The target is the DUF2007 domain-containing protein from Negativibacillus massiliensis.

Target sequence: MDLVLLCTVPDNFQAEIIVAAMKENNIPVHKRDLGNAGMLNLLRGNSSEGEEIYVPRQDFCKAQEIFQGMGF

Starting nanobody, numbered sequentially along the chain: QVQLQESGGGSVQAGGSLTLSCAASGYNVFFFADGWFRQAPGKENEGVAAIRVHDGSTTYADSVKGRFTISRDNAKDTVYLRMNSLKPEDTAIYYCASEVLNYETGEEEDYWGQGTQVTVSS

The predicted pose of the binder on its target:
Amino acid sequence: MDLVLLCTVPDNFQAEIIVAAMKENNIPVHKRDLGNAGMLNLLRGNSSEGEEIYVPRQDFCKAQEIFQGMGF
Amino acid sequence: QVQLQESGGGSVQAGGSLTLSCAASGYNVFFFADGWFRQAPGKENEGVAAIRVHDGSTTYADSVKGRFTISRDNAKDTVYLRMNSLKPEDTAIYYCASEVLNYETGEEEDYWGQGTQVTVSS
């Protein structure tokens, strides 16, 4: 499965609304929390915040339409 | 699920250059980011450089900016560290690392190589 970044949002609440919308539309989705310790955060001193939302490449256009329709 | 194999380490005179490679092998994973870390004798492990897979953006430690370049061949899942203008202070064991999504578990996992020695003589 080849994932692409759909969007980055500032907090988990917004991210969970998007995740729920993707699941309701049968789009596989992965949420990545930038605030947790990761290798990139080790270099940056863990200053990153927000949530990244990934979807399969094949679903990107549909996911993007759904996301844009949500008014974020 | 992922094995990381570093290569390209060795000994070089100050001012010299080396290129490290890290080949990732595995299946059923998606790579988010790769990085290089190093540990000198008696020191803590420190981050050297990182690259995000989705957009190719890079981050460097201040001590190596302008001298080191990280790059990634996404087709081969191989990350490189080109090290120029090497100093004795760069002497360390260099480790590659990868942040991945394990599709079987749905969990993010970190993988580390076993390290490659870089020695810079004055």
């Amino acid at each position: 499965m080849d994932l692409v970044l759909l969007c980055t949002v500032p907090d988990n609440f917004q991210a969970e609304i998007i995740v729920a919308a993707m699941k309701e539309n049968n789009i596989p989705v992965h949420k990545r929390d930038l605030g947790n310790a990761g290798m990139l955060n080790l270099l940056r001193g863990n200053s990153s915040e927000g949530e990244e939302i990934y979807v399969p490449r094949q679903d990107f256009c549909k996911a993007q339409e759904i996301f844009q329709g949500m008014g974020f | 699920q992922v094995q990381l194999q570093e290569s390209g380490g060795g000994s070089v005179q100050a001012g010299g250059s080396l290129t490290l490679s890290c080949a990732a092998s595995g299946y059923n994973v998606f790579f988010f980011a790769d990085g290089w870390f190093r540990q000198a004798p008696g020191k803590e492990n420190e981050g050297v450089a990182a690259i995000r897979v989705h957009d190719g953006s890079t981050t460097y430690a201040d001590s190596v900016k302008g001298r080191f370049t990280i790059s990634r061949d996404n087709a081969k899942d191989t990350v490189y560290l080109r090290m120029n203008s090497l100093k004795p202070e760069d002497t360390a064991i260099y480790y590659c690392a990868s942040e991945v999504l394990n599709y079987e578990t749905g969990e993010e996992e970190d993988y580390w190589g076993q390290g490659t020695q870089v020695t810079v003589s004055s």

All structures and effects described here come from computational prediction, and none was measured.

## Step 1: F30L and E99F

F30L with E99F was a large loss for predicted binding. The binder's Phe30 had rested on target Leu3 and Tyr54, while its Glu99 formed a salt bridge with target Arg32 and a hydrogen bond to the Met39 backbone. Phenylalanine can make neither polar link, but without a reliable pose the edits could not be judged separately.

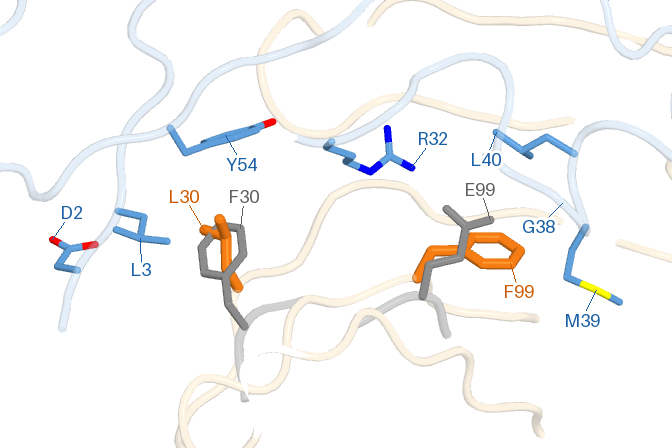
E99F and F30L near target Leu3, Arg32, Met39 and Tyr54, with old side chains gray, new ones orange and target residues blue. Throughout, dashed lines are the polar contacts of just the one model drawn; the description keeps to bonds found in a majority of the models.

## Step 2: F30N and E108Q

The predicted effect of F30N and E108Q, judged against the current lead, was a steep reduction in binding. Asparagine replaced an aromatic ring with a small polar group, and glutamine removed the charge that binder Glu108 had paired with target Arg32. Either could have mattered, and no dependable pose emerged.

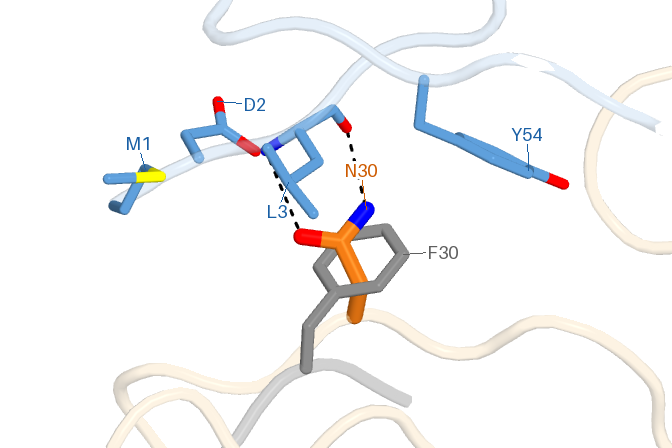
F30N beside target Leu3 and Tyr54.

## Step 3: A97W and E99L

The binder bearing A97W and E99L was predicted to underperform the current lead. Its placement was uncertain, but tryptophan may have crowded target Met39, where the small Ala97 had fitted, and leucine could not supply Glu99's polar bonds.

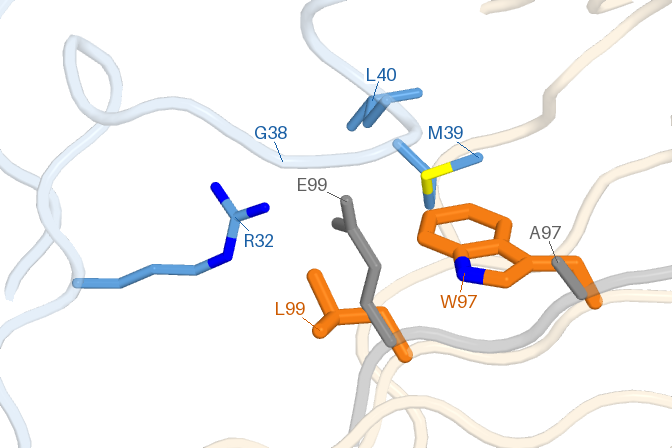
E99L and A97W near target Arg32, Gly38 and Met39.

## Step 4: A33D and G106D

A33D with G106D made little difference to predicted binding and was not kept. The binder's Asp33 retained alanine's contact with target Leu40 and added a salt bridge to Arg32, but binder Arg52 lost its packing on Leu40. Position 106 still only grazed target His30. A new salt bridge did not guarantee a gain.

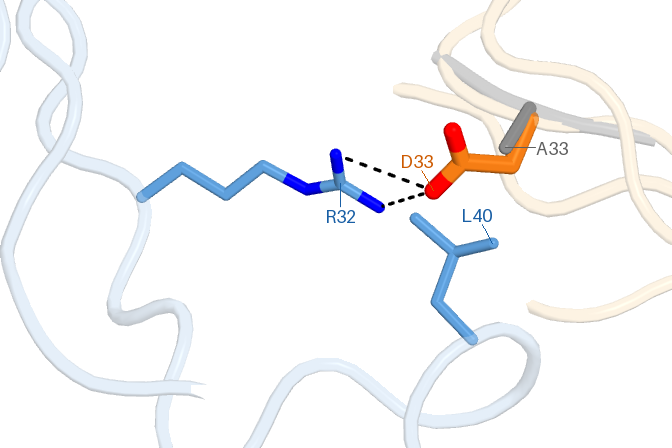
A33D beside target Arg32 and Leu40.

## Step 5: R52L and E99Y

The effect of R52L and E99Y on modelled binding was a reduction. Leucine gave up the binder's salt bridge from Arg52 to target Glu52. Tyr99 reached target Asn36, Ala37 and Gly38 but abandoned Arg32, as did the salt bridge from binder Glu108. Binder Asp110 took over the bond to the target's Met39 backbone, yet the new contacts apparently could not replace the lost charge pairs.

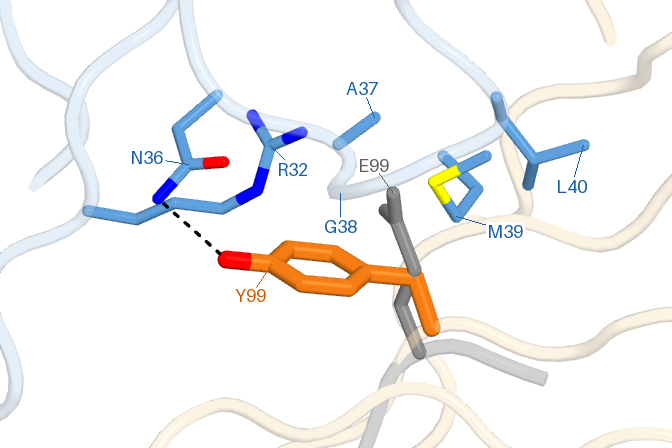
E99Y among target Arg32, Asn36, Ala37, Gly38 and Met39.

## Step 6: Y103K and E108R

With Y103K and E108R, the binder fell far below the current lead in predicted binding. Its Tyr103 had lain against target Met1 and Leu3, and its Glu108 against His30 and Arg32. No trustworthy pose resulted, though repulsion between the new arginine and target Arg32 was a plausible cause.

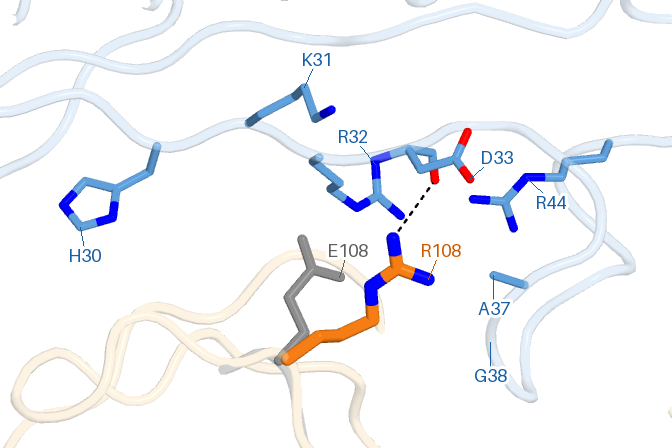
E108R near target His30 and Arg32.

## Step 7: F30L and F32W

F30L with F32W was a heavy loss for computed binding, leaving the pose unresolved. Both binder phenylalanines had packed against target Tyr54, with Phe32 also touching His30 and Arg32. Shrinking one side chain while enlarging the other may have spoiled their joint fit.

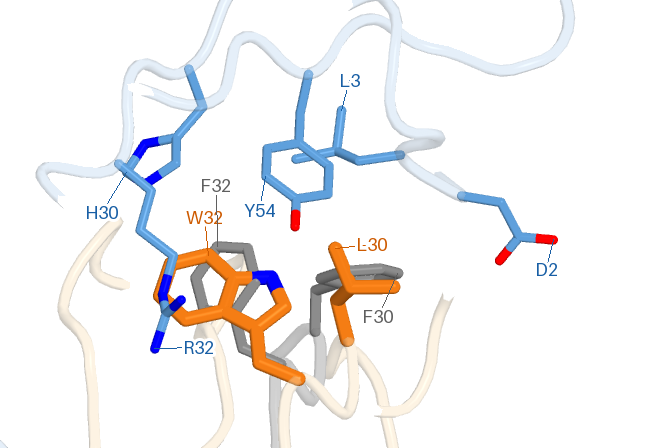
F32W and F30L near target Leu3, His30, Arg32 and Tyr54.

## Step 8: N28D, Y103P and E108I

Against the current lead, N28D, Y103P and E108I reduced predicted binding. Binder position 28 stayed clear of the target, and Pro103 lost tyrosine's contacts with target Met1 and Leu3. Ile108 touched target Arg32 but could bond to neither it nor His30. Binder Phe32 and Glu99 also lost contacts, suggesting that the disturbance spread.

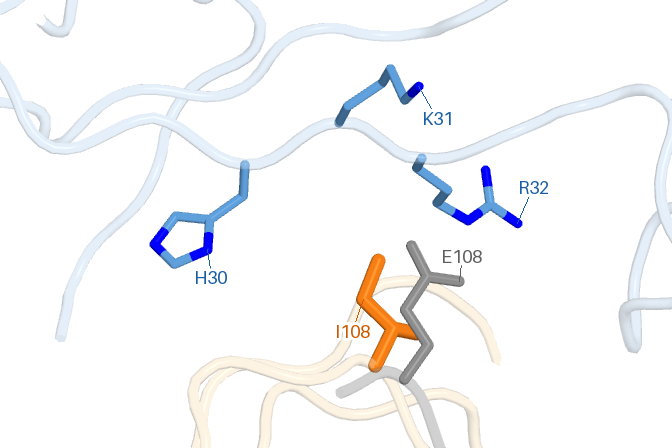
E108I beside target His30, Lys31 and Arg32.

## Step 9: I51T, R52Y and D110Y

The binder carrying I51T, R52Y and D110Y was predicted to do far worse than the current lead. Its Ile51 and Asp110 had only skimmed target Leu40 and Met39, respectively, while Arg52 had paired with target Glu52. Lost charge or added bulk might have been responsible, but the pose was too uncertain to tell.

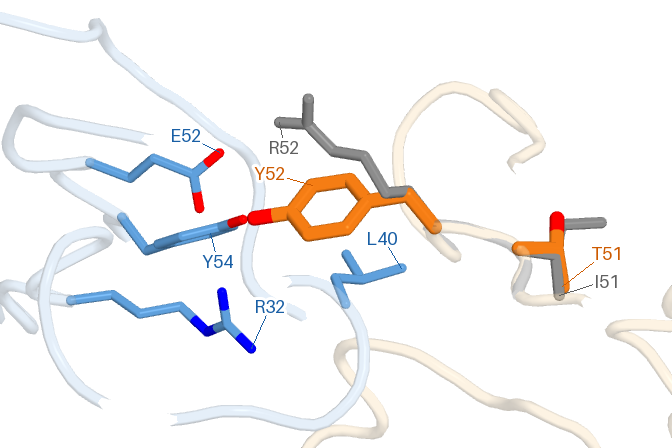
R52Y and I51T, laid onto the earlier design's pose, near target Leu40 and Glu52.

## Step 10: T59Q, Y103H and Y111A

T59Q, Y103H and Y111A were neutral for predicted binding and were set aside. The binder's Gln59 still packed on target Leu43, and His103 reproduced tyrosine's backbone hydrogen bond to target Met1 and its packing on Met1 and Leu3. Position 111 had no lasting contact either way.

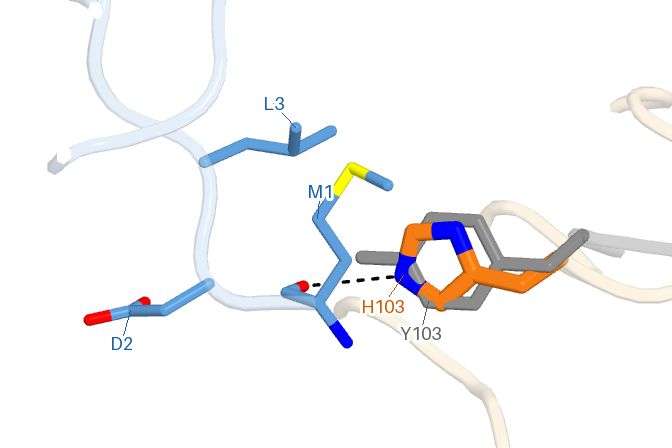
Y103H beside target Met1, Asp2 and Leu3.

## Step 11: F32L and Y103D

The computed effect of F32L and Y103D was a sharp reduction in binding, with no credible pose. Leucine removed the binder's ring from between target His30, Arg32 and Tyr54. Aspartate put a charge where tyrosine had met the greasy target Met1 and Leu3. Both were plausible liabilities.

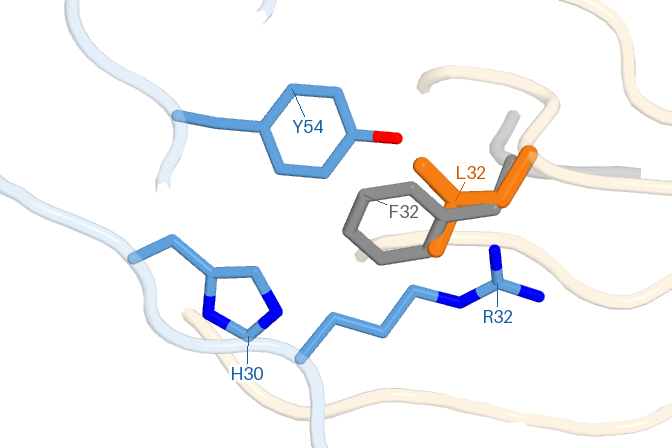
F32L near target His30, Arg32 and Tyr54.

## Step 12: R52K and H54V

The binder bearing R52K and H54V performed like the current lead in the predictions and did not replace it. Its Lys52 preserved the salt bridge to target Glu52, while Val54 only brushed the target Leu5 that histidine had packed against. Keeping the charge pair may have mattered more than that packing.

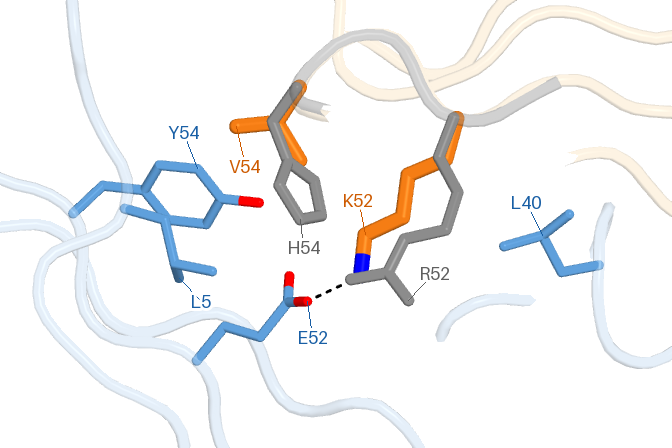
R52K and H54V near target Leu5, Leu40, Glu52 and Tyr54.

## Step 13: H54R and Y103L

H54R with Y103L was a gain for predicted binding, and this design became the current lead. The binder's Arg54 packed on target Leu5 and took over the salt bridge to Glu52 from binder Arg52, which also left target Leu40. Arginine's long stem and charged tip can serve such a mixed patch. Leu103 kept only the packing on target Met1, so tyrosine's hydrogen bond was dispensable here. Neither edit was tested alone.

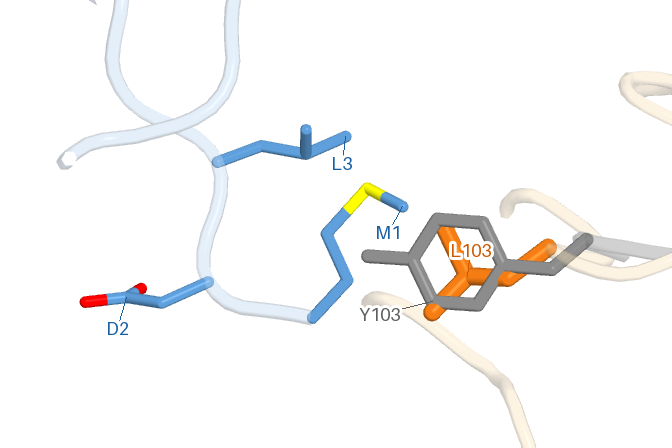
Y103L beside target Met1, Asp2 and Leu3.

## Step 14: A33L, G35R and S98L

The effect of A33L, G35R and S98L, judged against the new lead, was a large drop in predicted binding. The binder's original small residues had lightly touched target Met39 and Leu40. With larger ones the pose shifted: Leu33 packed on Met39, while binder Phe37 lost it. There was probably too little room for this much bulk.

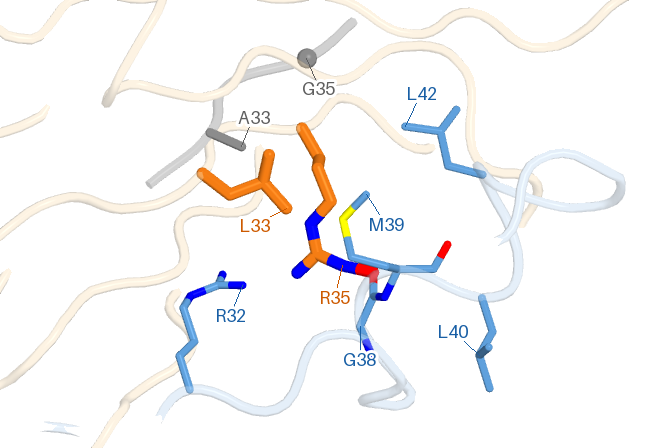
G35R and A33L near target Met39 and Leu40.

## Step 15: A33D and E108D

The binder bearing A33D and E108D was predicted to outperform the current lead and took its place. Its Asp33 packed on target Leu40 and formed salt bridges with Arg32 and Arg44. The shorter Asp108 kept the hydrogen bond to target His30 but gave up Arg32, and both it and binder Phe32 lost packing on His30. A33D had brought no gain in step 4, so its value may have depended on the accompanying edits.

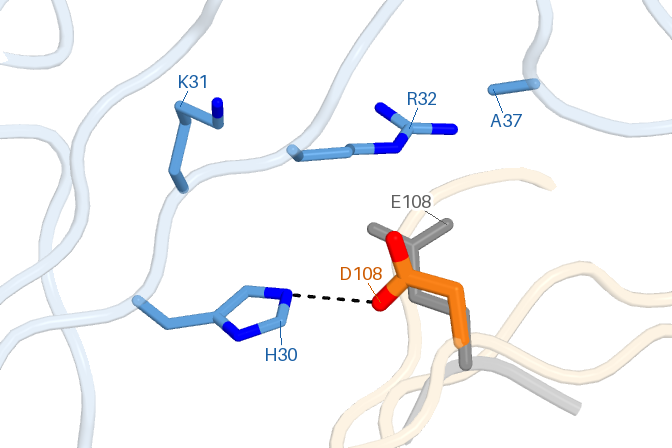
E108D near target His30 and Arg32.

## Step 16: L101I and D110A

L101I with D110A was a major loss for modelled binding. The binder's Ile101 still packed on target His30, but Ala110 lost the contact that Asp110 made with target Met39 in the current lead. Binder Ala97 lost Met39 too. A looser hold on that methionine was a likely cause, despite new packing between binder Thr59 and target Arg44.

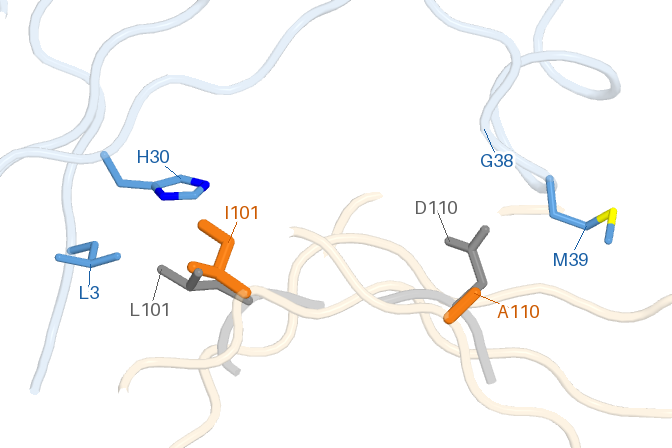
L101I and D110A near target His30 and Met39.

## Step 17: G35A, S98M and Y111I

The predicted effect of G35A, S98M and Y111I was neutral, so the current lead stood. Before and after, these binder positions only skirted target Leu40 or Met39. Extra hydrophobic surface seemingly offered little without closer contact.

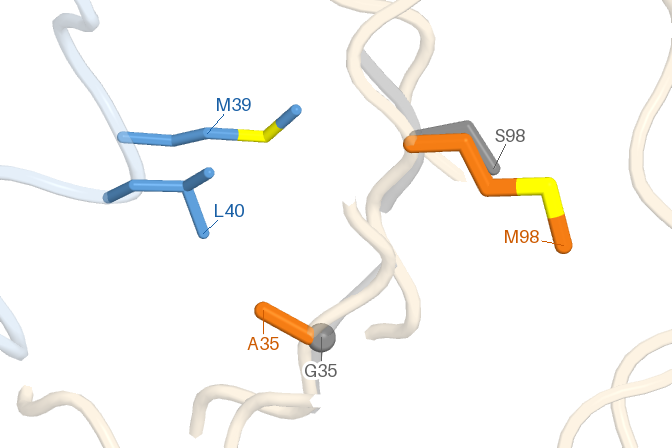
G35A and S98M near target Met39 and Leu40.

## Step 18: F32Y, S57Y and G106P

With F32Y, S57Y and G106P, the binder surpassed the current lead in predicted binding, and all three were kept. Its Tyr32 preserved the ring's packing on target Arg32 and Tyr54 and added a hydrogen bond to His30. Tyr57 made no stable contact, and Pro106 only grazed target His30, though it may have stiffened CDR3. The new bond was the most visible explanation, but was not isolated.

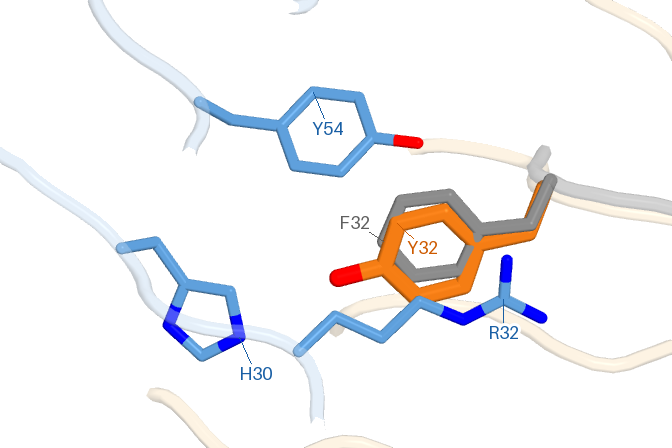
F32Y among target His30, Arg32 and Tyr54.

## Step 19: D33E and R52K

D33E with R52K was a large loss for predicted binding. The binder's Glu33 still paired with target Arg32 and packed on Leu40, and position 52 had no consistent contact before or after. The contacts did not explain the drop.

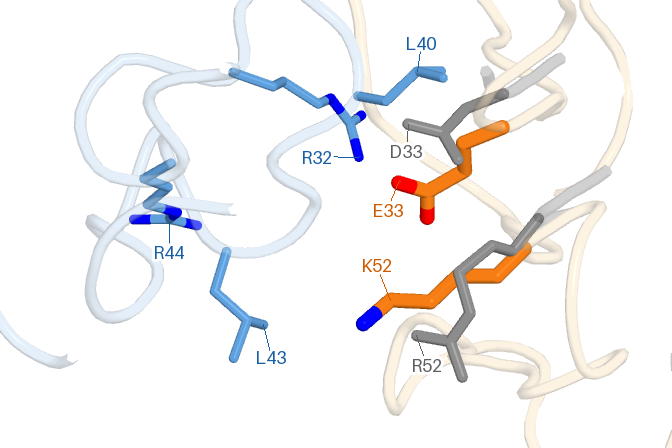
D33E and R52K near target Arg32, Leu40 and Arg44.

## The final design

The best design came from step 18 and carried F32Y, A33D, H54R, S57Y, Y103L, G106P and E108D. Its predicted binding was far better than the start's, with a confidently modelled interface.

Final sequence: QVQLQESGGGSVQAGGSLTLSCAASGYNVFFYDDGWFRQAPGKENEGVAAIRVRDGYTTYADSVKGRFTISRDNAKDTVYLRMNSLKPEDTAIYYCASEVLNLETPEDEDYWGQGTQVTVSS

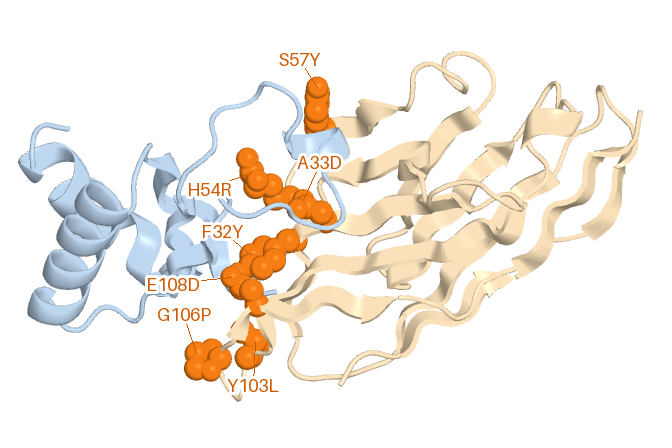
The final complex, with the target pale blue, the binder pale orange and the changed side chains as orange spheres.

## What this target wants

The predictions favored acidic binder residues around target Arg32: Asp33 and Glu99, the latter also bonding to the Met39 backbone. They favored aromatic Phe30 and Tyr32 against target Tyr54, hydrogen bonds from Tyr32 and Asp108 to target His30, and Leu101 packed on that histidine. Binder Arg54 suited the neighboring target Leu5 and Glu52.

Target Met39, Leu40 and Leu43 were best served by close packing from binder Phe37, Ala97, Ala50 and Thr59. Binder position 103 accepted tyrosine, histidine or leucine.

The predictions disfavored designs that replaced Phe30, Glu99 or Asp110, removed the acid at 108, charged position 103, or crowded the target's Met39–Leu40 loop. Even the conservative pairing of D33E and R52K fared badly. Since edits always came in groups, these preferences remain inferences about individual positions.